Interviewer: The target is a MarR family transcription regulator from Streptococcus.

Its sequence: MRGSRFKDISIKEMHTIDVIGKFPDVTPSQVSKELLVILGTVTTSLNNLERKAYIERIRSEQDRRVVHLHLTKKGRLVHRLHKRFHKAMVEKIIDGVSKEEMDVMSKGLTNLYQFLEDLK

The starting minibinder: NPFPIPKNLGSLSRKERIELLIAQTEVIIDLLYELYEEAQGDPEAAEAIAEAIHAMKDFLSILELAQ

Modelled complex:
Amino acid sequence: MRGSRFKDISIKEMHTIDVIGKFPDVTPSQVSKELLVILGTVTTSLNNLERKAYIERIRSEQDRRVVHLHLTKKGRLVHRLHKRFHKAMVEKIIDGVSKEEMDVMSKGLTNLYQFLEDLK
Amino acid sequence: NPFPIPKNLGSLSRKERIELLIAQTEVIIDLLYELYEEAQGDPEAAEAIAEAIHAMKDFLSILELAQ
Repeated sequence: MRGSRFKDISIKEMHTIDVIGKFPDVTPSQVSKELLVILGTVTTSLNNLERKAYIERIRSEQDRRVVHLHLTKKGRLVHRLHKRFHKAMVEKIIDGVSKEEMDVMSKGLTNLYQFLEDLK
Repeated sequence: NPFPIPKNLGSLSRKERIELLIAQTEVIIDLLYELYEEAQGDPEAAEAIAEAIHAMKDFLSILELAQ
């Protein structure tokens, strides 16, 4: 892990931050569907993240039963740092991949697709 | 949702190859979501499929950053 990482955020909590950063105004139910994690687990992560000041909950004016999620300034900062680290790592990895190696990857994806389609 | 297969893979640029990989990965993710819904009566299968979706989304994220 990078030495500048916020130590109070778990990997699962970072995935939740990423979803909220990607889809502003997302609801907890939508986070549950995006992460494929039951709503109760999402709610626990959201409670912890809100307590740590990474997110805020905003009740919908149109339907008071609906809650929308926003990153705070602190949440946006950690989201940006995580993306920048990930981008730098990806650039190092991809610089070494040739067109021929990408063709092998495409063939692998084709084989995976065929396998999954056959499971239907 | 047809799986993209190019007519002449050898003629694609590096950028076009990355775009192809992105499109192929997106189709695979869609198919995995279909399988996930069909597997709701089997929690172990559903969890395995969910893990595959997470892995494929991470891969997609890498490809999108490489553009």

Designer: Every structure and effect on binding here is computed, from how a modelled interface is judged, rather than measured.

Interviewer: The first step changes the binder's F to M at position 3, V to A at 27, S to E at 61 and L to D at 65. What happens?

Designer: Predicted affinity holds about level, so the starting design stays. On binder helix 2, E61 settles against target H86, and D65 adds hydrogen bonds with target H86 and K87. In the loop, M3 keeps target Y113 but loses L109 and T110. Gains and losses may cancel.

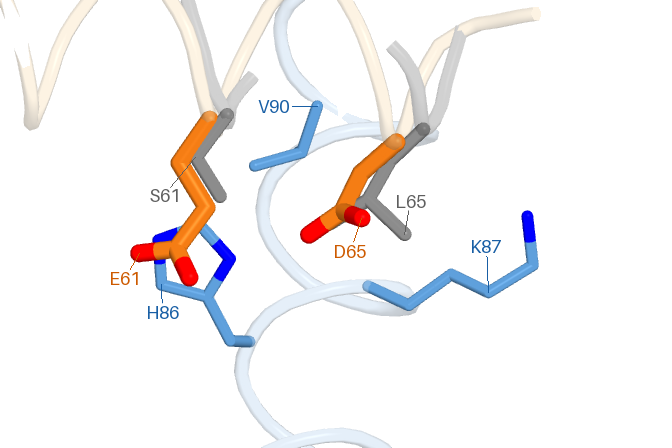
L to D at position 65 and S to E at 61, with old side chains gray, new ones orange, and target H86, K87 and V90 blue. These views use one predicted model apiece and draw its polar contacts as dashes; a bond that most other predictions lack is treated as absent in the text.

Interviewer: What about I to Q at position 18, I to L at 53, K to L at 57 and L to I at 65?

Designer: That scores below the start. Leucine cannot keep binder K57's salt bridge with target E34, polar Q18 only grazes target M102 where isoleucine rested, and I65 loses target H86. Any of these could contribute.

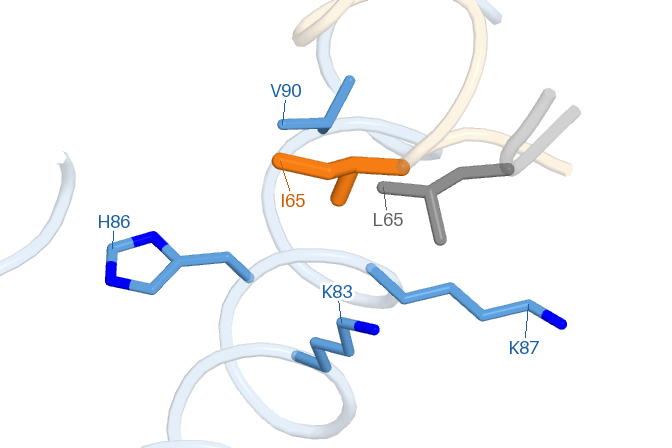
L to I at position 65, beside target H86, K87 and V90.

Interviewer: And R to K at position 17, S to N at 61, L to E at 65 and A to L at 66?

Designer: Predicted affinity falls. Binder K17 keeps the salt bridge to target D103, and E65 forms one with target K87, but binder R14 loses its hydrogen bond to the backbone of target I94. That loss may outweigh the new charge pair.

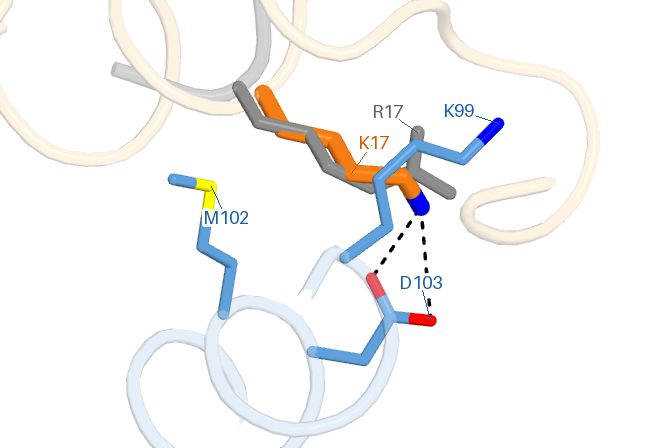
R to K at position 17, near target K99, M102 and D103.

Interviewer: Next come F to M at position 3, H to N at 54, F to L at 59 and L to D at 65.

Designer: The set is computed to be favorable and becomes the best design so far. Binder D65 again hydrogen-bonds with target H86 and K87, a polar patch that plausibly suits aspartate. N54 retains histidine's hydrogen bond to the backbone of target L35, while M3 and L59 touch less of the target than the phenylalanines did. The substitutions at 3 and 65 also appeared in the neutral first step, so the combination seems to matter.

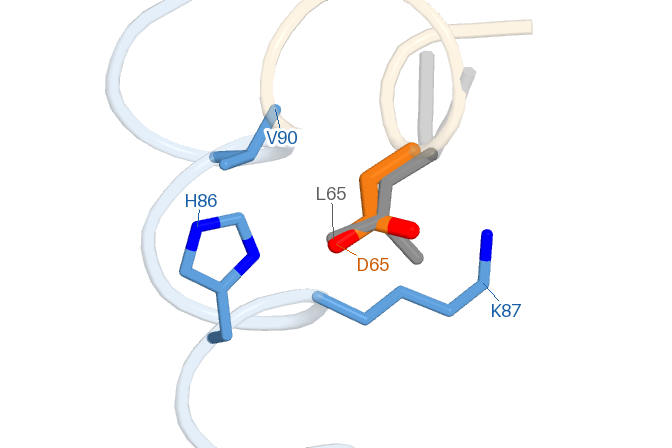
L to D at position 65, with target H86, K87 and V90.

Interviewer: On that design, how do R to Y at position 14 and Y to F at 33 fare?

Designer: Predicted affinity falls sharply. R14, on binder helix 1, donates hydrogen bonds to the backbone of target I94 and V97, where a helix gives way to a loop. Tyrosine merely leans on target K99 and M102. Since F33 still meets target L36, losing arginine is the likelier cause.

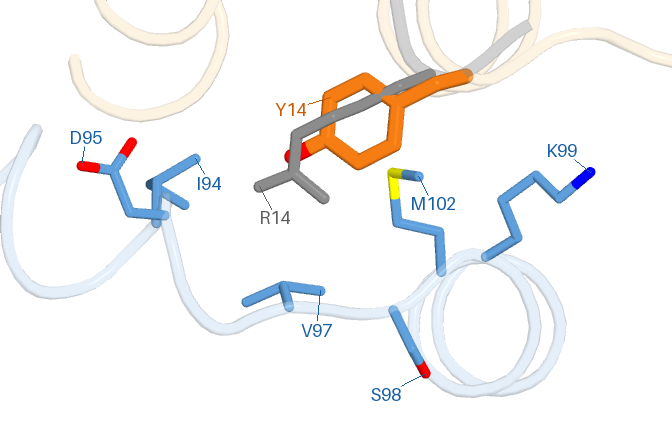
R to Y at position 14, among target I94, V97, K99 and M102.

Interviewer: Take R to W at position 14, R to Q at 17, L to W at 31 and Y to Q at 36.

Designer: They are predicted to be severely damaging. The binder cannot be placed reliably, so its new contacts are unknown. The substitutions remove R14's hydrogen-bonding group and R17's charge, and add bulk where L31 nestled among target Y113, L116, E117 and K120.

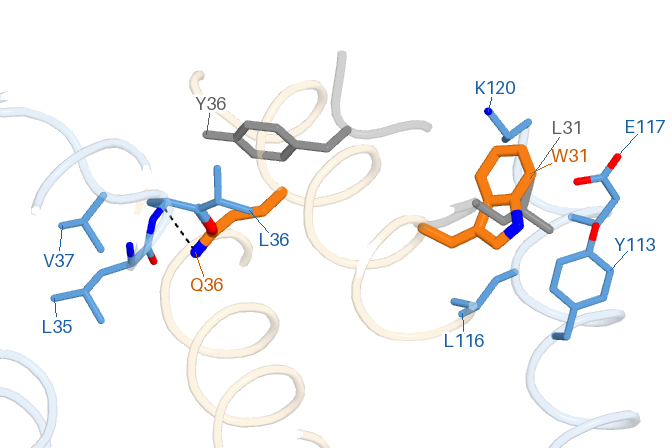
L to W at position 31 and Y to Q at 36, with target L36, Y113, L116 and K120.

Interviewer: What follows from L to I at position 12, T to V at 25, I to L at 28 and A to D at 66?

Designer: The variant scores far below the best design so far. Replacing binder A66 puts a negative charge against hydrophobic target I94 and near target D95, a plausible penalty. L28 keeps isoleucine's partners, but packing elsewhere on target L109, L112 and K120 is lost, so the cause may be shared.

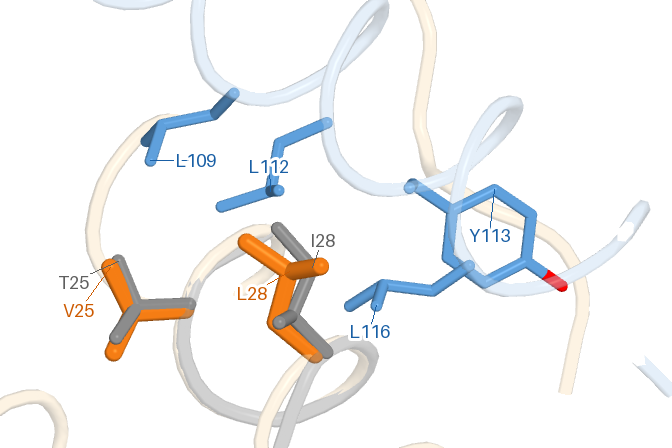
I to L at position 28 and T to V at 25, facing target L109, L112 and Y113.

Interviewer: How about A to Y at position 50 and N to Y at 54?

Designer: The pair is computed to be strongly unfavorable. Binder Y54 reaches target H15 and L35 but gives up the backbone hydrogen bond, and Y50 meets target V37 where alanine met L36. Large rings may fit poorly beside this target loop.

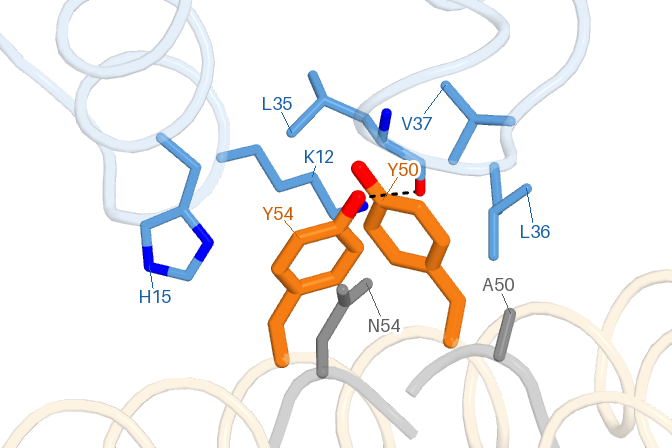
N to Y at position 54 and A to Y at 50, near target H15, L35, L36 and V37.

Interviewer: Then M to F at position 3, S to G at 11, R to K at 17 and L to F at 59?

Designer: This underperforms in silico. The restored phenylalanines cover more of the target around L109, K17 still pairs with target D103, and position 11 makes no lasting contact either way. The contacts do not readily explain the decline, though binder Q24 loses some packing against target S106.

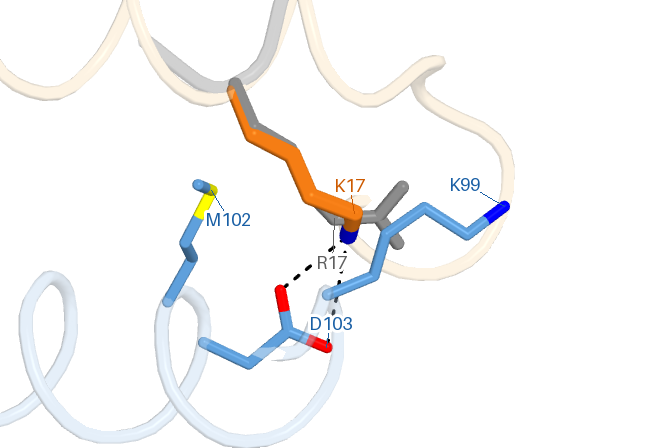
R to K at position 17, alongside target K99, M102 and D103.

Interviewer: What do E to Q at position 47 and E to D at 51 do?

Designer: Predicted affinity rises, and both are carried forward. Neither helix 2 position steadily touches the target before or after, so contacts give no explanation. Removing a negative charge from an acidic stretch of the binder might help, but that is conjecture.

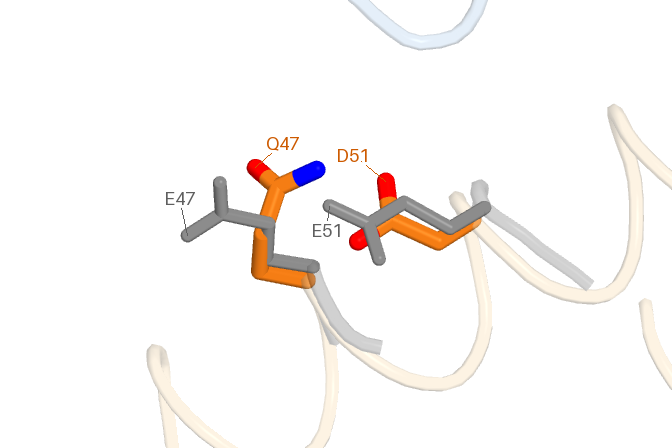
E to Q at position 47 and E to D at 51, with no target residue close enough to draw.

Interviewer: And V to T at position 27 with S to E at 61?

Designer: They are predicted to be tolerated, without a gain, and are not kept. Threonine has much the same shape as valine and still rests on target Y113. Binder E61 lies against target H86, which serine only brushed.

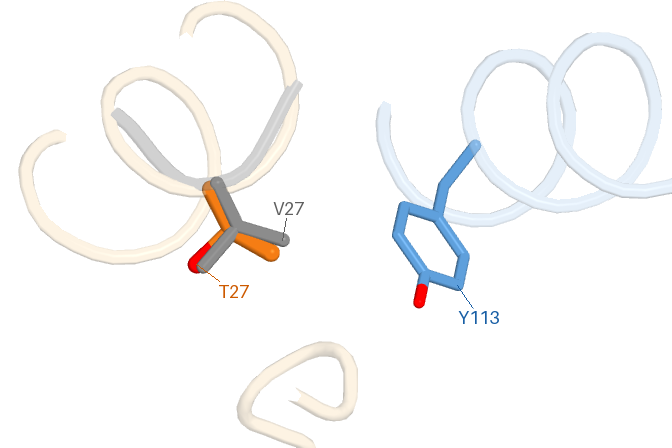
V to T at position 27, next to target Y113.

Interviewer: Consider R to E at position 14, R to Y at 17, L to Q at 35 and I to Y at 62.

Designer: Predicted affinity falls steeply, and no dependable binding arrangement emerges. Both binder arginines disappear, binder L35 turns polar where it met target L116, and a large ring replaces I62, which sat against target V90. Their effects cannot be separated.

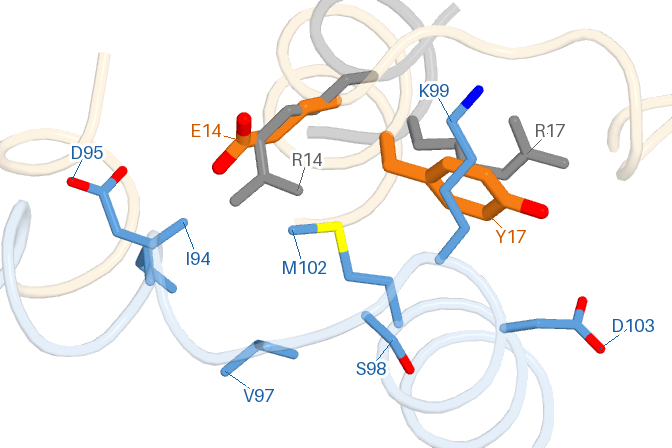
R to E at position 14 and R to Y at 17, with target I94, V97, M102 and D103.

Interviewer: What about A to E at position 48 with S to E at 61?

Designer: It scores level with the best design so far, which stays. Binder position 48 remains off the interface, and E61 again leans on target H86 without a net benefit.

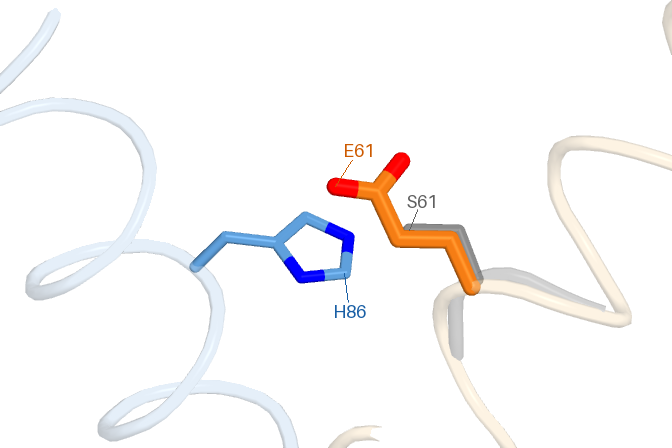
S to E at position 61, beside target H86.

Interviewer: Now M to F at position 3, I to E at 5, N to H at 54 and L to F at 59.

Designer: The set is computed to be unfavorable. Binder F3 regains target L109 and T110, H54 keeps the backbone hydrogen bond, and F59 meets target L109. E5, like isoleucine, only skims target T110. No cause is evident, though both steps restoring the phenylalanines fare worse.

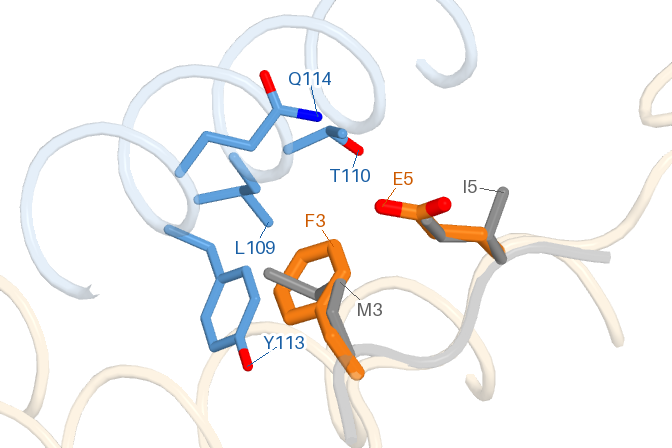
M to F at position 3 and I to E at 5, near target L109, T110 and Y113.

Interviewer: How does A to K at position 45 fare with S to E at 61?

Designer: It outperforms in silico and becomes the best design so far. Binder E61 makes its familiar contact with target H86, while position 45 has no stable target partner before or after. Earlier sets containing E61 were neutral, which points to K45 or the pairing, perhaps through the binder's charge balance.

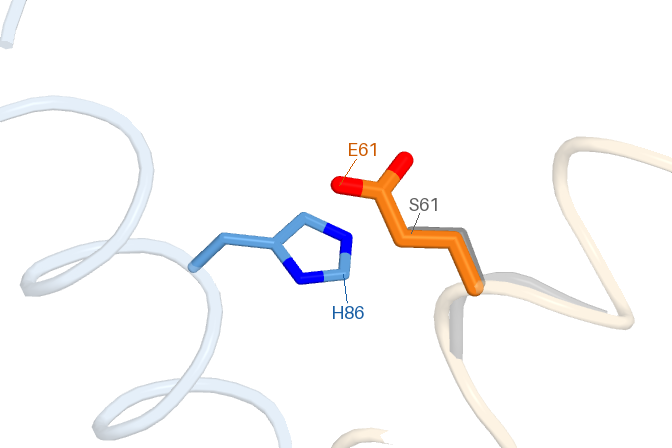
S to E at position 61, with target H86.

Interviewer: From there, K to E at position 57 and E to M at 61?

Designer: That is predicted to be very damaging. Binder K57 had a salt bridge to target E34 and a hydrogen bond to its backbone; glutamate loses both and may be repelled. M61 still touches target H86, making the charge reversal the stronger suspect.

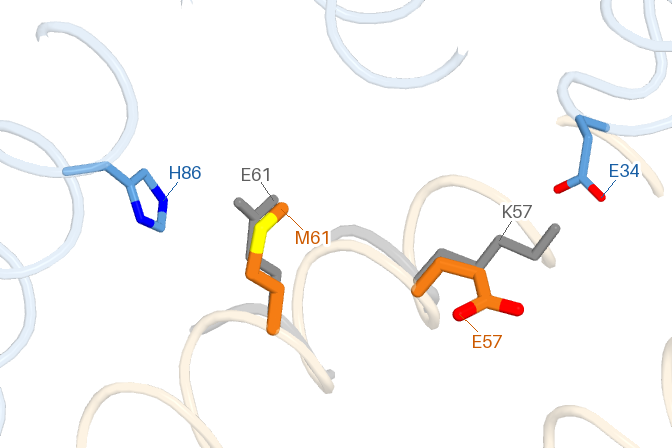
E to M at position 61 and K to E at 57, with target E34 and H86.

Interviewer: And L to D at position 35 with N to M at 54?

Designer: The pair scores far below the best design so far. Binder L35 lay against target L116 and K120, which short, charged aspartate hardly reaches. M54 touches target L36, but its side chain cannot donate asparagine's hydrogen bond to the backbone of target L35. Either loss could matter.

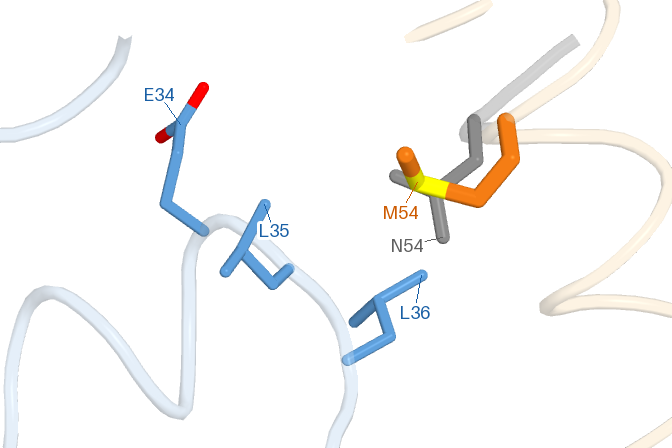
N to M at position 54, by target E34, L35 and L36.

Interviewer: What comes of M to Y at position 56 and E to K at 61?

Designer: Predicted affinity falls. Binder K61 keeps target H86 and even adds a salt bridge to target D18. Y56 still meets target L112, but binder I28 trades target L109 for L116, hinting that the ring disturbs the hydrophobic fit.

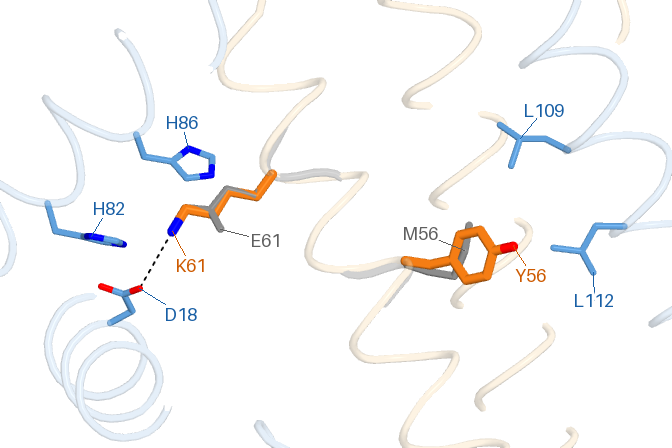
E to K at position 61 and M to Y at 56, with target D18, H86 and L112.

Interviewer: How about L to Q at position 32 and I to P at 53?

Designer: They underperform badly in silico, leaving the binder's placement uncertain. Binder L32 and I53 made hydrophobic contact with target L116 and L36, respectively. Glutamine is polar and proline tends to break helices, so both packing and fold may suffer.

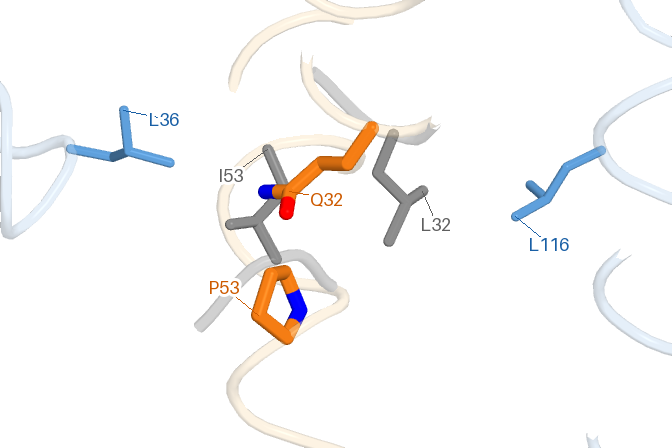
L to Q at position 32 and I to P at 53, laid onto the earlier design's pose, with target L36 and L116.

Interviewer: Which design is best overall?

Designer: The one carrying F to M at position 3, A to K at 45, E to Q at 47, E to D at 51, H to N at 54, F to L at 59, S to E at 61 and L to D at 65. It scores far above the start, with a confidently predicted interface.

Its sequence: NPMPIPKNLGSLSRKERIELLIAQTEVIIDLLYELYEEAQGDPEKAQAIADAINAMKDLLEILEDAQ

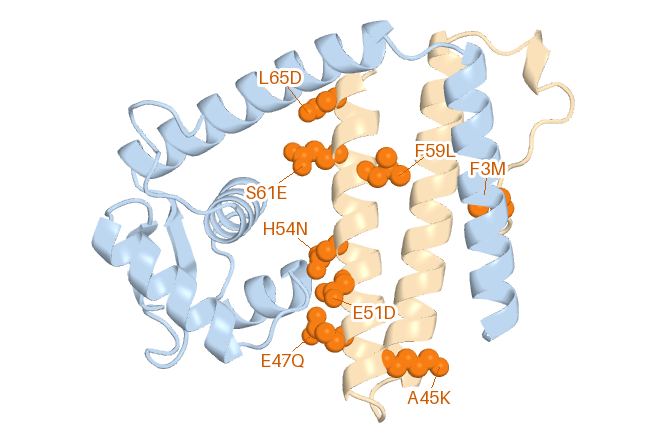
The whole final complex, with the target pale blue, the binder pale orange and side chains that differ from the start as orange spheres.

Interviewer: What does this target want from a binder?

Designer: The predictions favor a hydrophobic face on binder helix 1, with I18, L21, I28, L31, L32 and L35 following the target helix from M102 to L116. Polar contacts flank it: binder R14 bonds to the backbone of target I94 and V97, and binder R17 pairs with target D103.

On helix 2, they favor small A50 and hydrophobic I53 against target L36, a compact hydrogen-bond donor at 54, and a positive charge at 57 for target E34. Binder E61 and D65 suit the patch at target H86 and K87, though they help only as parts of combinations. Changes away from the interface, at binder positions 45, 47 and 51, also accompany gains.

They disfavor sets that replace binder R14 or K57, put large rings at 50, 54 or 56, make 32 or 35 polar, place an acid at 66, or introduce proline into helix 2.